# A minibinder and its interface with a SnoaL-like protein

The starting design was a helical minibinder of 66 residues, set against a bacterial SnoaL-like domain-containing protein.

Starting design: SEEERLVELALKRPDEFKEYINRRIRERNGDGDDDFSVDTLLELIDEVGKVDPALKRFLLEVFFSI

Target: MTHQEKIDLLKKFAQAFNNHDIDTLMDCMTDDCIYDASSGAFEFGTRFEGQQAVRESFLGIFKVFPDAQWNNDIHFVDGNRGASQWYFTGTLEDGKKVEVNGNDLFHFKDGKIYIKDSYRKNRV

Structure prediction before any mutation:
């Protein structure tokens, strides 16, 4: 993949998140993809491995935040790595609003996203 | 059922519940046979959240963090 093709892939992936387009999201990722979510009991957060587990985790986010948006996304690429920065907004079932800056670190493999390693600000 | 046992564990022994959930996630292999479904997790979150908001937050952060 060229540098521009990697940028275009990250933009497509971000757009799919904002559209809640699970099929496009999973098409952007490898068969053996990994998603490390930003919170959990482990140093890597919570790890989801493989197409099925990752798909279900993303669908769960859309169910928890039906209005989820990753706003003002910007993307960086260097070699086989990438990053996206965004401002997440979403509303929980009880009406609580979540508004946080966050970012993802990526590994590319076989023309797709292999690892999505997510981080967000923890508002206390 | 497993769901009923998990709700009871969460209400009576929340630290053991957290350890069990974290262990289940660590041992996940992507096959789906041992994985919680999203609907099961949302139901568990709702039932546990009625009594223990901290456990609701734990589950949301573990399974649905962004």
């Amino acid at each position: 993949m060229t540098h521009q093709e990697k940028i275009d892939l990250l933009k497509k992936f971000a757009q799919a998140f904002n559209n809640h387009d699970i099929d496009t999201l999973m098409d952007c990722m490898t068969d053996d993809c990994i998603y490390d979510a930003s919170s959990g009991a482990f140093e890597f957060g919570t790890r989801f491995e493989g197409q099925q587990a990752v798909r279900e985790s993303f669908l769960g986010i859309f169910k928890v935040f039906p209005d989820a948006q990753w706003n003002n996304d910007i993307h960086f690429v260097d070699g086989n790595r990438g990053a996206s920065q965004w401002y997440f907004t979403g509303t929980l079932e009880d009406g609580k609003k979540v508004e946080v800056n966050g970012n993802d670190l990526f590994h590319f493999k076989d023309g797709k996203i292999y690892i999505k390693d997510s981080y967000r600000k923890n508002r206390v | 059922s497993e769901e009923e046992r998990l709700v009871e564990l969460a209400l009576k022994r929340p630290d053991e519940f957290k350890e069990y959930i974290n262990r289940r996630i660590r041992e996940r292999n992507g096959d789906g046979d041992d994985d919680f479904s999203v609907d099961t997790l949302l139901e568990l979150i709702d039932e546990v959240g009625k009594v223990d908001p901290a456990l609701k937050r734990f589950l949301l952060e573990v399974f649905f963090s962004i």

From binder helix 2, Asn22 and Ile25 rested on target Ala41, Phe42 and Thr46. Helix 3 placed Val38 against target Glu56, and Asp39 and Leu42 against target Lys63. In helix 4, Leu60 and Phe64 met target Val64. The binder's tail, Ser65 and Ile66, hydrogen-bonded to target Tyr35, Ser38 and Ser39.

All structures and outcomes here were computed, so each change in binding was a prediction rather than a measurement. Mutations were made in the binder, and each design was compared with the reference, the best design up to that point.

## The tail, helix 2 and the loop after it

The first design combined p.Asn22Leu, p.Arg28Trp and p.Ile66Ser. Asn22 had touched target Ala41 and Phe42, loop residue Arg28 had no steady partner, and Ile66 had nestled among target Ile61, Trp86, Phe88 and Arg120. Predicted binding was weaker, and the binder could not be placed reliably. Serine would fill that largely hydrophobic pocket poorly, but any of the mutations could have been responsible.

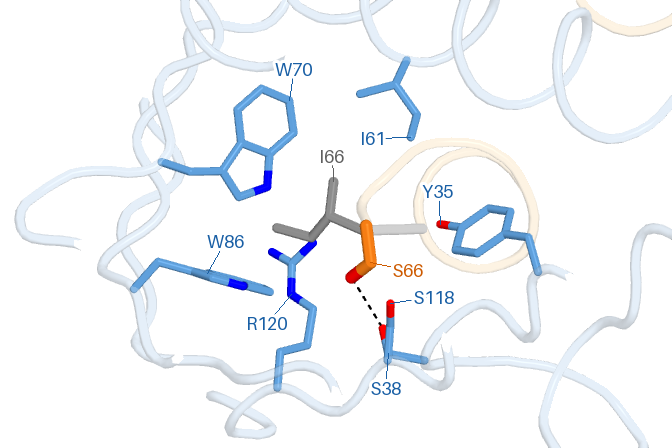
The p.Ile66Ser site, with the old side chain gray, the new one orange, and target residues including Ile61, Trp86 and Arg120 blue. Only one of the repeated predictions is pictured each time, with dashes for its possible hydrogen bonds; a bond that most other predictions lack is treated as absent in the text.

Next, p.Arg28Phe was paired with p.Glu61Ser. Arg28 had lacked a lasting contact, while Glu61, in helix 4, had only grazed target Ser39 and Arg120. Predicted affinity fell. No dependable pose emerged, and the sparse original contacts did not explain the loss.

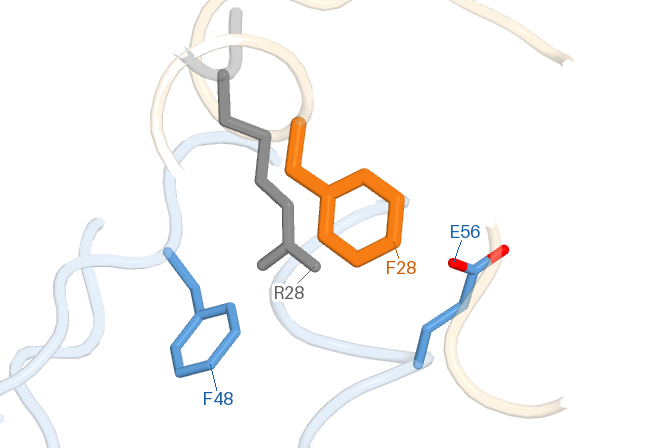
The p.Arg28Phe mutation laid onto the reference pose, near target Phe48 and Glu56.

Another design carried p.Asn22Lys, p.Arg28Met and p.Asp39Phe. Besides the unengaged Arg28, it replaced the asparagine lying on target Ala41 and Phe42 and the aspartate salt-bridged to target Lys63. Predicted affinity decreased, and the binding arrangement was uncertain. Phenylalanine cannot form that salt bridge, which offered one possible cause.

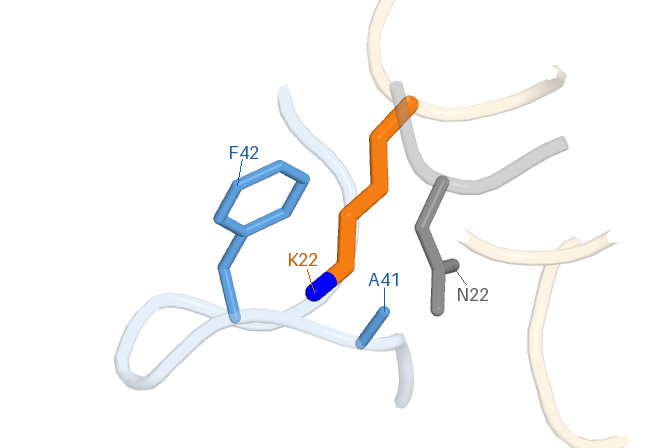
The p.Asn22Lys site beside target Ala41 and Phe42.

## Helix 3 and the segments around it

The single mutation p.Val38Ile enlarged the helix 3 residue that leaned on target Glu56. Predicted affinity was essentially unchanged, and the starting design remained the reference. Isoleucine met the same glutamate, so its extra carbon apparently added little.

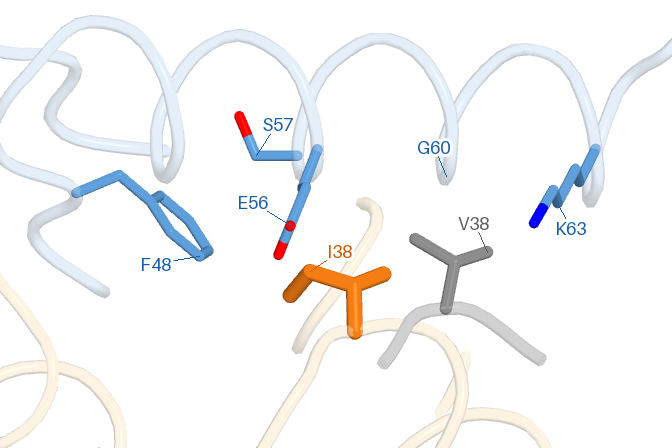
The p.Val38Ile site with target Phe48, Glu56 and Gly60.

In helix 4, p.Arg57Pro replaced a residue with no consistent target contact. Binding was predicted to be weaker. The complex had no trustworthy pose; proline lacks a backbone amide hydrogen and may have distorted the helix leading to the tail.

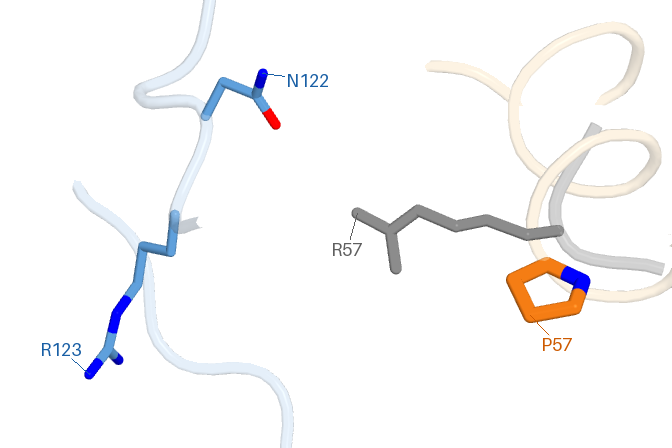
The p.Arg57Pro mutation superimposed on the reference pose, with target Asn122 and Arg123.

The mutations p.Arg24Leu, p.Gly32Asp and p.Val38Asp came together. Arg24 in helix 2 and Gly32 in the loop had no regular partners, whereas Val38 had touched target Glu56. Predicted affinity fell, and the binder's position was unresolved. An aspartate beside that glutamate might have been repelled, although its effect was not isolated.

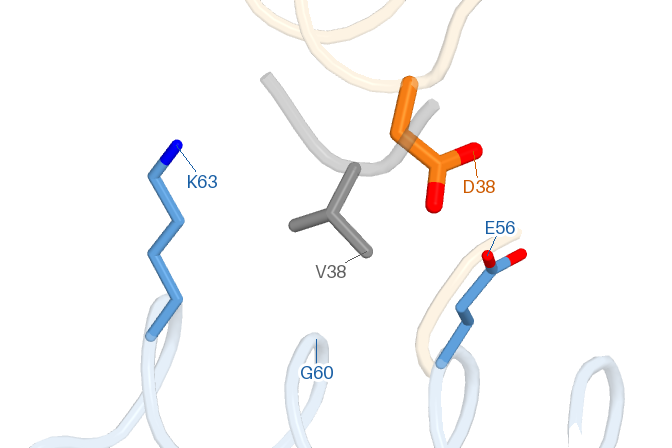
The p.Val38Asp site with target Glu56, Gly60 and Lys63.

The following design joined p.Ile25Ser, p.Arg26Tyr and p.Val38Tyr. Ile25 had lain on target Thr46, its helix 2 neighbor Arg26 had brushed target Phe42 and Phe44, and Val38 had met target Glu56. The result was weaker predicted binding, without a reliable pose. Lost hydrophobic packing at position 25 and crowding at position 38 were both plausible.

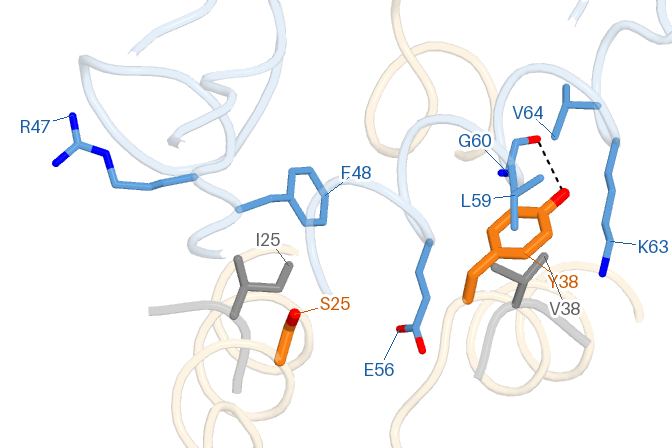
The p.Val38Tyr and p.Ile25Ser sites with target Arg47, Phe48, Glu56 and Lys63.

Then p.Arg26Leu and p.Gly30Arg were combined with p.Val38Ile. Arg26 had skimmed target Phe42 and Phe44, loop residue Gly30 had no steady contact, and Val38 had rested on target Glu56. Predicted affinity rose sharply, and this design became the reference.

Leu26 lay against target Arg47, Arg30 just reached target Glu49, and Ile38 stayed on target Glu56. Binder Glu19 gained contact with target Ala41, while binder Asn22 added packing against target Gly40 and a hydrogen bond to the target's Ala41 backbone. Because p.Val38Ile alone had been neutral, the gain probably required one or both other mutations, perhaps through better seating of helix 2.

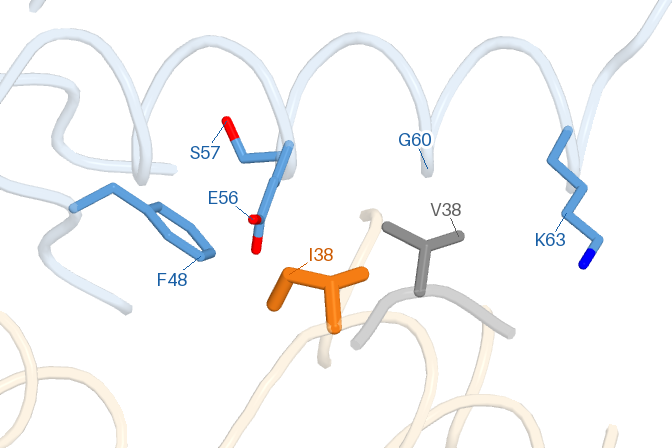
The p.Val38Ile site in this combination, with target Phe48, Glu56 and Gly60.

## Helix 4 and the other helical contacts

On this background came p.Arg30Thr, p.Val62Leu and p.Phe64Thr. Arg30 had lightly touched target Glu49; in helix 4, Val62 had grazed target Ser39 and Gly40, and Phe64 had covered target Gly60 and Val64. Predicted binding was much weaker, and no convincing placement was found. Losing the aromatic cover over the target helix was a reasonable suspect, though not the only one.

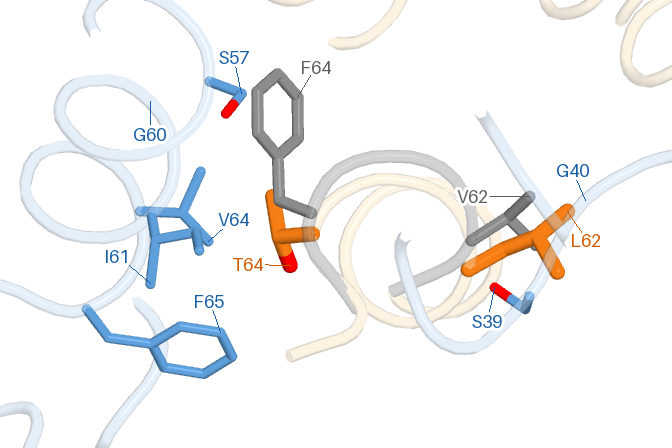
The p.Phe64Thr and p.Val62Leu sites with target Ser39, Gly40, Gly60 and Val64.

The mutation p.Glu61Arg reversed a charge. In the current reference, Glu61 lay against target Leu92 and formed a salt bridge with target Lys96. Predicted affinity fell steeply. Arginine instead touched target Val98 and hydrogen-bonded through its backbone to target Arg120, bringing two positive side chains close. Trading an attraction for a repulsion likely contributed.

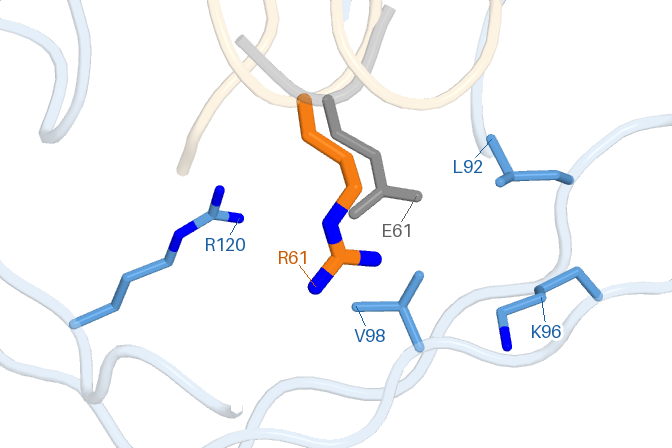
The p.Glu61Arg site among target Leu92, Lys96, Val98 and Arg120.

With p.Ile38Thr, a smaller, polar residue replaced the isoleucine resting on target Glu56. Predicted affinity decreased. Threonine kept that contact and hydrogen-bonded to the glutamate's backbone, but binder Leu60 lost touch with target Leu92. The new bond apparently did not repay the loss of nonpolar surface.

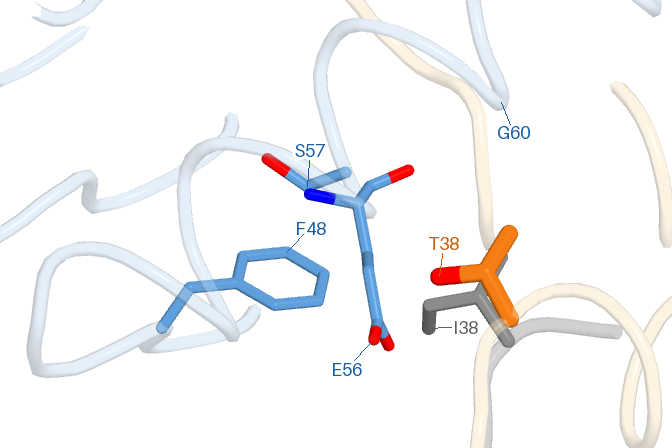
The p.Ile38Thr site with target Phe48, Glu56, Ser57 and Gly60.

The pair p.Asn22Ser and p.Gly32Gln followed. Asn22 had contacted target Gly40, Ala41, Phe42 and Thr46, hydrogen-bonding to the alanine's backbone and to the threonine; Gly32 had no stable partner. Predicted binding was about the same, so the reference stood. Ser22 kept the backbone bond and the packing against target Ala41 and Phe42, which may have been sufficient. Gln32 remained unengaged.

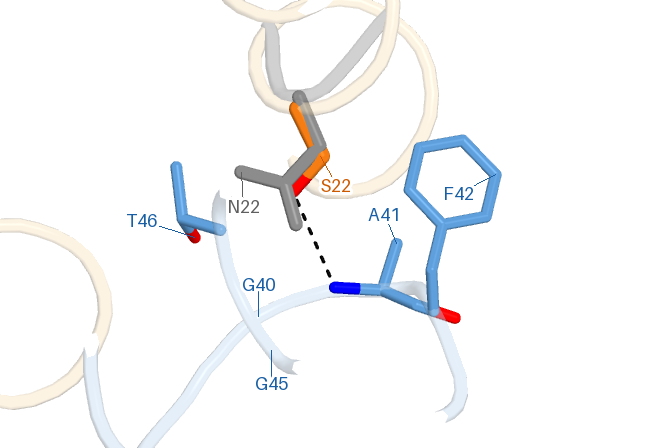
The p.Asn22Ser site with target Gly40, Ala41, Phe42 and Thr46.

Another pair was p.Lys18Ile in helix 2 and p.Glu43Asp in helix 3. Lys18 had scarcely reached target Ala41, and Glu43 had made no persistent contact. Predicted affinity increased, and both mutations were carried forward. Neither new residue found a new partner, although binder Ile66 gained contact with target Trp70 and binder Asn22 parted from target Gly40. The contacts offered no clear explanation.

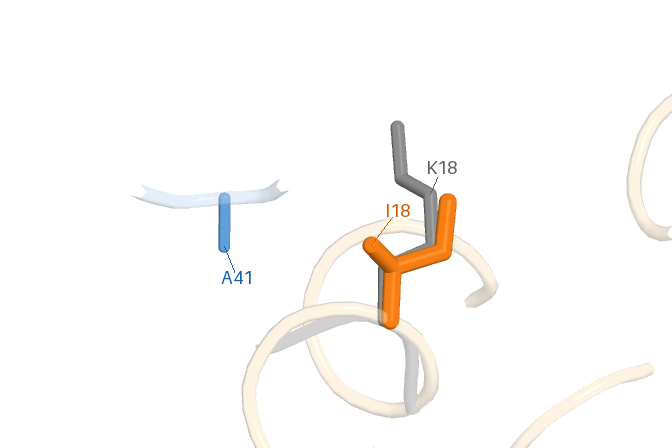
The p.Lys18Ile site beside target Ala41.

The next design contained p.Asn29Glu, p.Ser37Tyr and p.Phe64Gln. In the loop, Asn29 had hydrogen-bonded to the backbone of target Arg47 and touched target Phe48 and Glu49, while Ser37 had brushed target Glu56. Phe64 had covered target Gly60 and Val64. Predicted binding was far weaker.

Glu29 held no steady contact, Tyr37 leaned on target Glu56, and Gln64 kept its predecessor's partners while hydrogen-bonding to the backbone of target Ile61. Binder Arg57, Leu60 and Glu61 all lost contact with target Leu92, suggesting an unfavorable shift of helix 4.

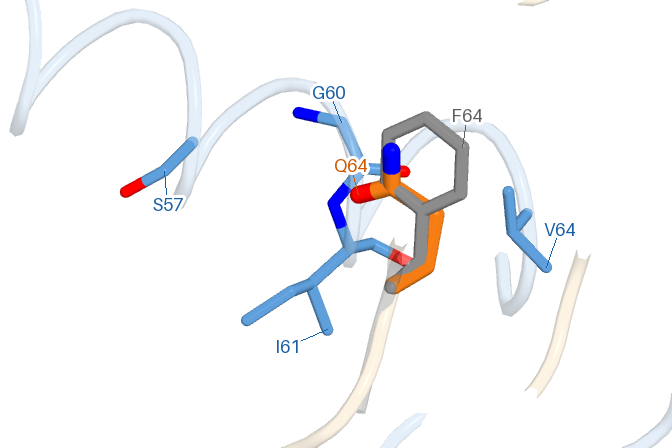
The p.Phe64Gln site with target Ser57, Gly60, Ile61 and Val64.

Two tyrosines entered through p.Glu61Tyr and p.Phe64Tyr. Glu61 had engaged target Leu92 and Lys96, and Phe64 had lain over target Gly60 and Val64. Predicted affinity fell. Tyr61 met target Arg120 through packing and a backbone hydrogen bond, Tyr64 added target Ile61 to the earlier contacts, and binder Leu60 left target Leu92. As with arginine at position 61, the missing salt bridge may have mattered, although neither tyrosine was tested alone.

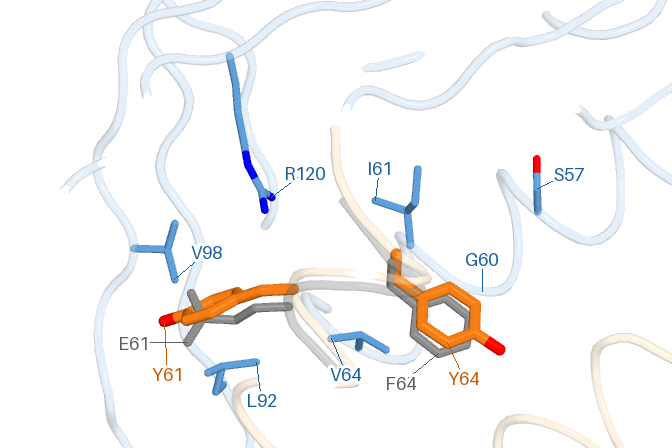
The p.Glu61Tyr and p.Phe64Tyr sites with target Gly60, Val64, Leu92 and Arg120.

## The central loop and the tail pocket

The mutation p.Asn29Glu was then made alone, replacing the residue that had contacted target Arg47, Phe48 and Glu49. Predicted affinity held roughly level, and the reference was retained. Glu29 only skimmed target Glu49 and Gly50, while binder Glu19 gained contact with target Phe42. The asparagine thus seemed dispensable, pointing to p.Ser37Tyr, p.Phe64Gln or a combined effect in the earlier triple mutant.

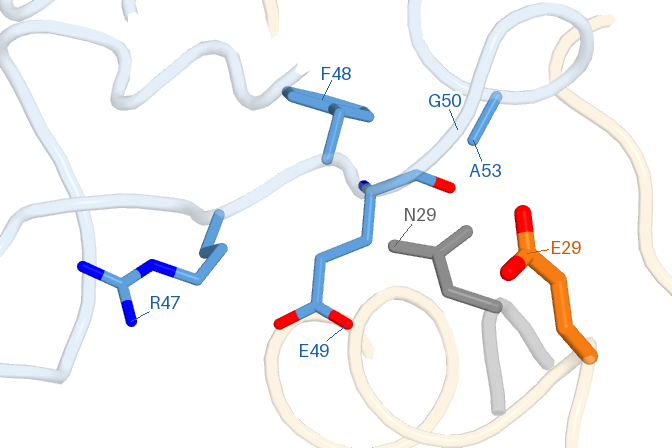
The p.Asn29Glu site with target Arg47, Phe48, Glu49 and Gly50.

At the adjacent position, p.Arg28Met removed an arginine that by now formed a salt bridge with target Glu56. Predicted binding was stronger, and this design became the reference. Met28 settled against target Ala53 and Glu56, and the backbone of binder Ile38 gained a hydrogen bond to that glutamate. Flexible nonpolar packing may have been worth more than a salt bridge competing with water. The earlier loss involving this mutation probably reflected its companions or the different background.

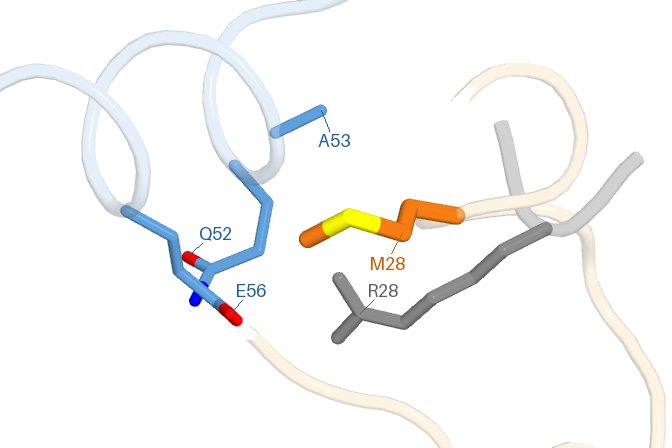
The p.Arg28Met site with target Gln52, Ala53 and Glu56.

In the tail, p.Ile66Arg replaced the residue lodged among target Ile61, Trp86, Phe88 and Arg120, whose backbone hydrogen-bonded to target Ser38. Predicted affinity decreased greatly. Arg66 touched target Phe17, Trp70 and Trp86, formed a salt bridge with target Asp104 and a backbone hydrogen bond to target Ser118, and pressed against the target's like-charged Lys116. Binder Ser65 lost its hold on target Ser39. Burying a charge and disturbing the tail probably cost more than the new contacts returned.

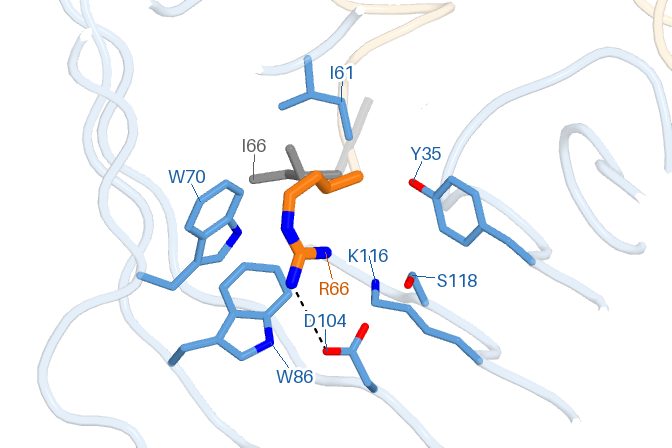
The p.Ile66Arg site with target Trp70, Trp86, Asp104 and Lys116.

## The interface as a whole

The best design carried p.Lys18Ile, p.Arg26Leu, p.Arg28Met, p.Gly30Arg, p.Val38Ile and p.Glu43Asp. Its predicted binding was far stronger than that of the starting design, and its interface was modelled with confidence.

Final design: SEEERLVELALKRPDEFIEYINRRILEMNRDGDDDFSIDTLLDLIDEVGKVDPALKRFLLEVFFSI

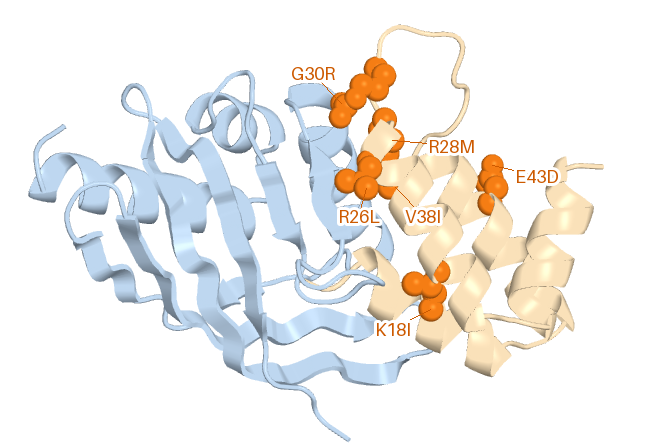
The whole final complex, with the target pale blue, the binder pale orange, and side chains that differ from the start as orange spheres.

The predictions favored a tail with hydrophobic Ile66 in the pocket lined by target Ile61, Trp86 and Phe88, and with binder Ser65 hydrogen-bonded alongside. In helix 4, they favored acidic Glu61 facing target Lys96 and, on evidence from combined mutations only, aromatic Phe64 over the target helix.

Near target Glu56, they preferred medium-sized nonpolar side chains: methionine at binder position 28, and isoleucine or valine at 38. Binder position 22 accepted asparagine or serine, small polar residues able to bond to the backbone of target Ala41. Binder Leu26, finally resting on target Phe42 and Arg47, and binder Arg30, salt-bridged to target Glu49, were supported only jointly, as were binder Ile18 and Asp43.

The predictions argued against arginine at binder positions 61 and 66, threonine at 38, and proline at 57 within helix 4. They also disfavored designs that gained a hydrogen bond or salt bridge while loosening the tail or drawing helix 4 away from target Leu92.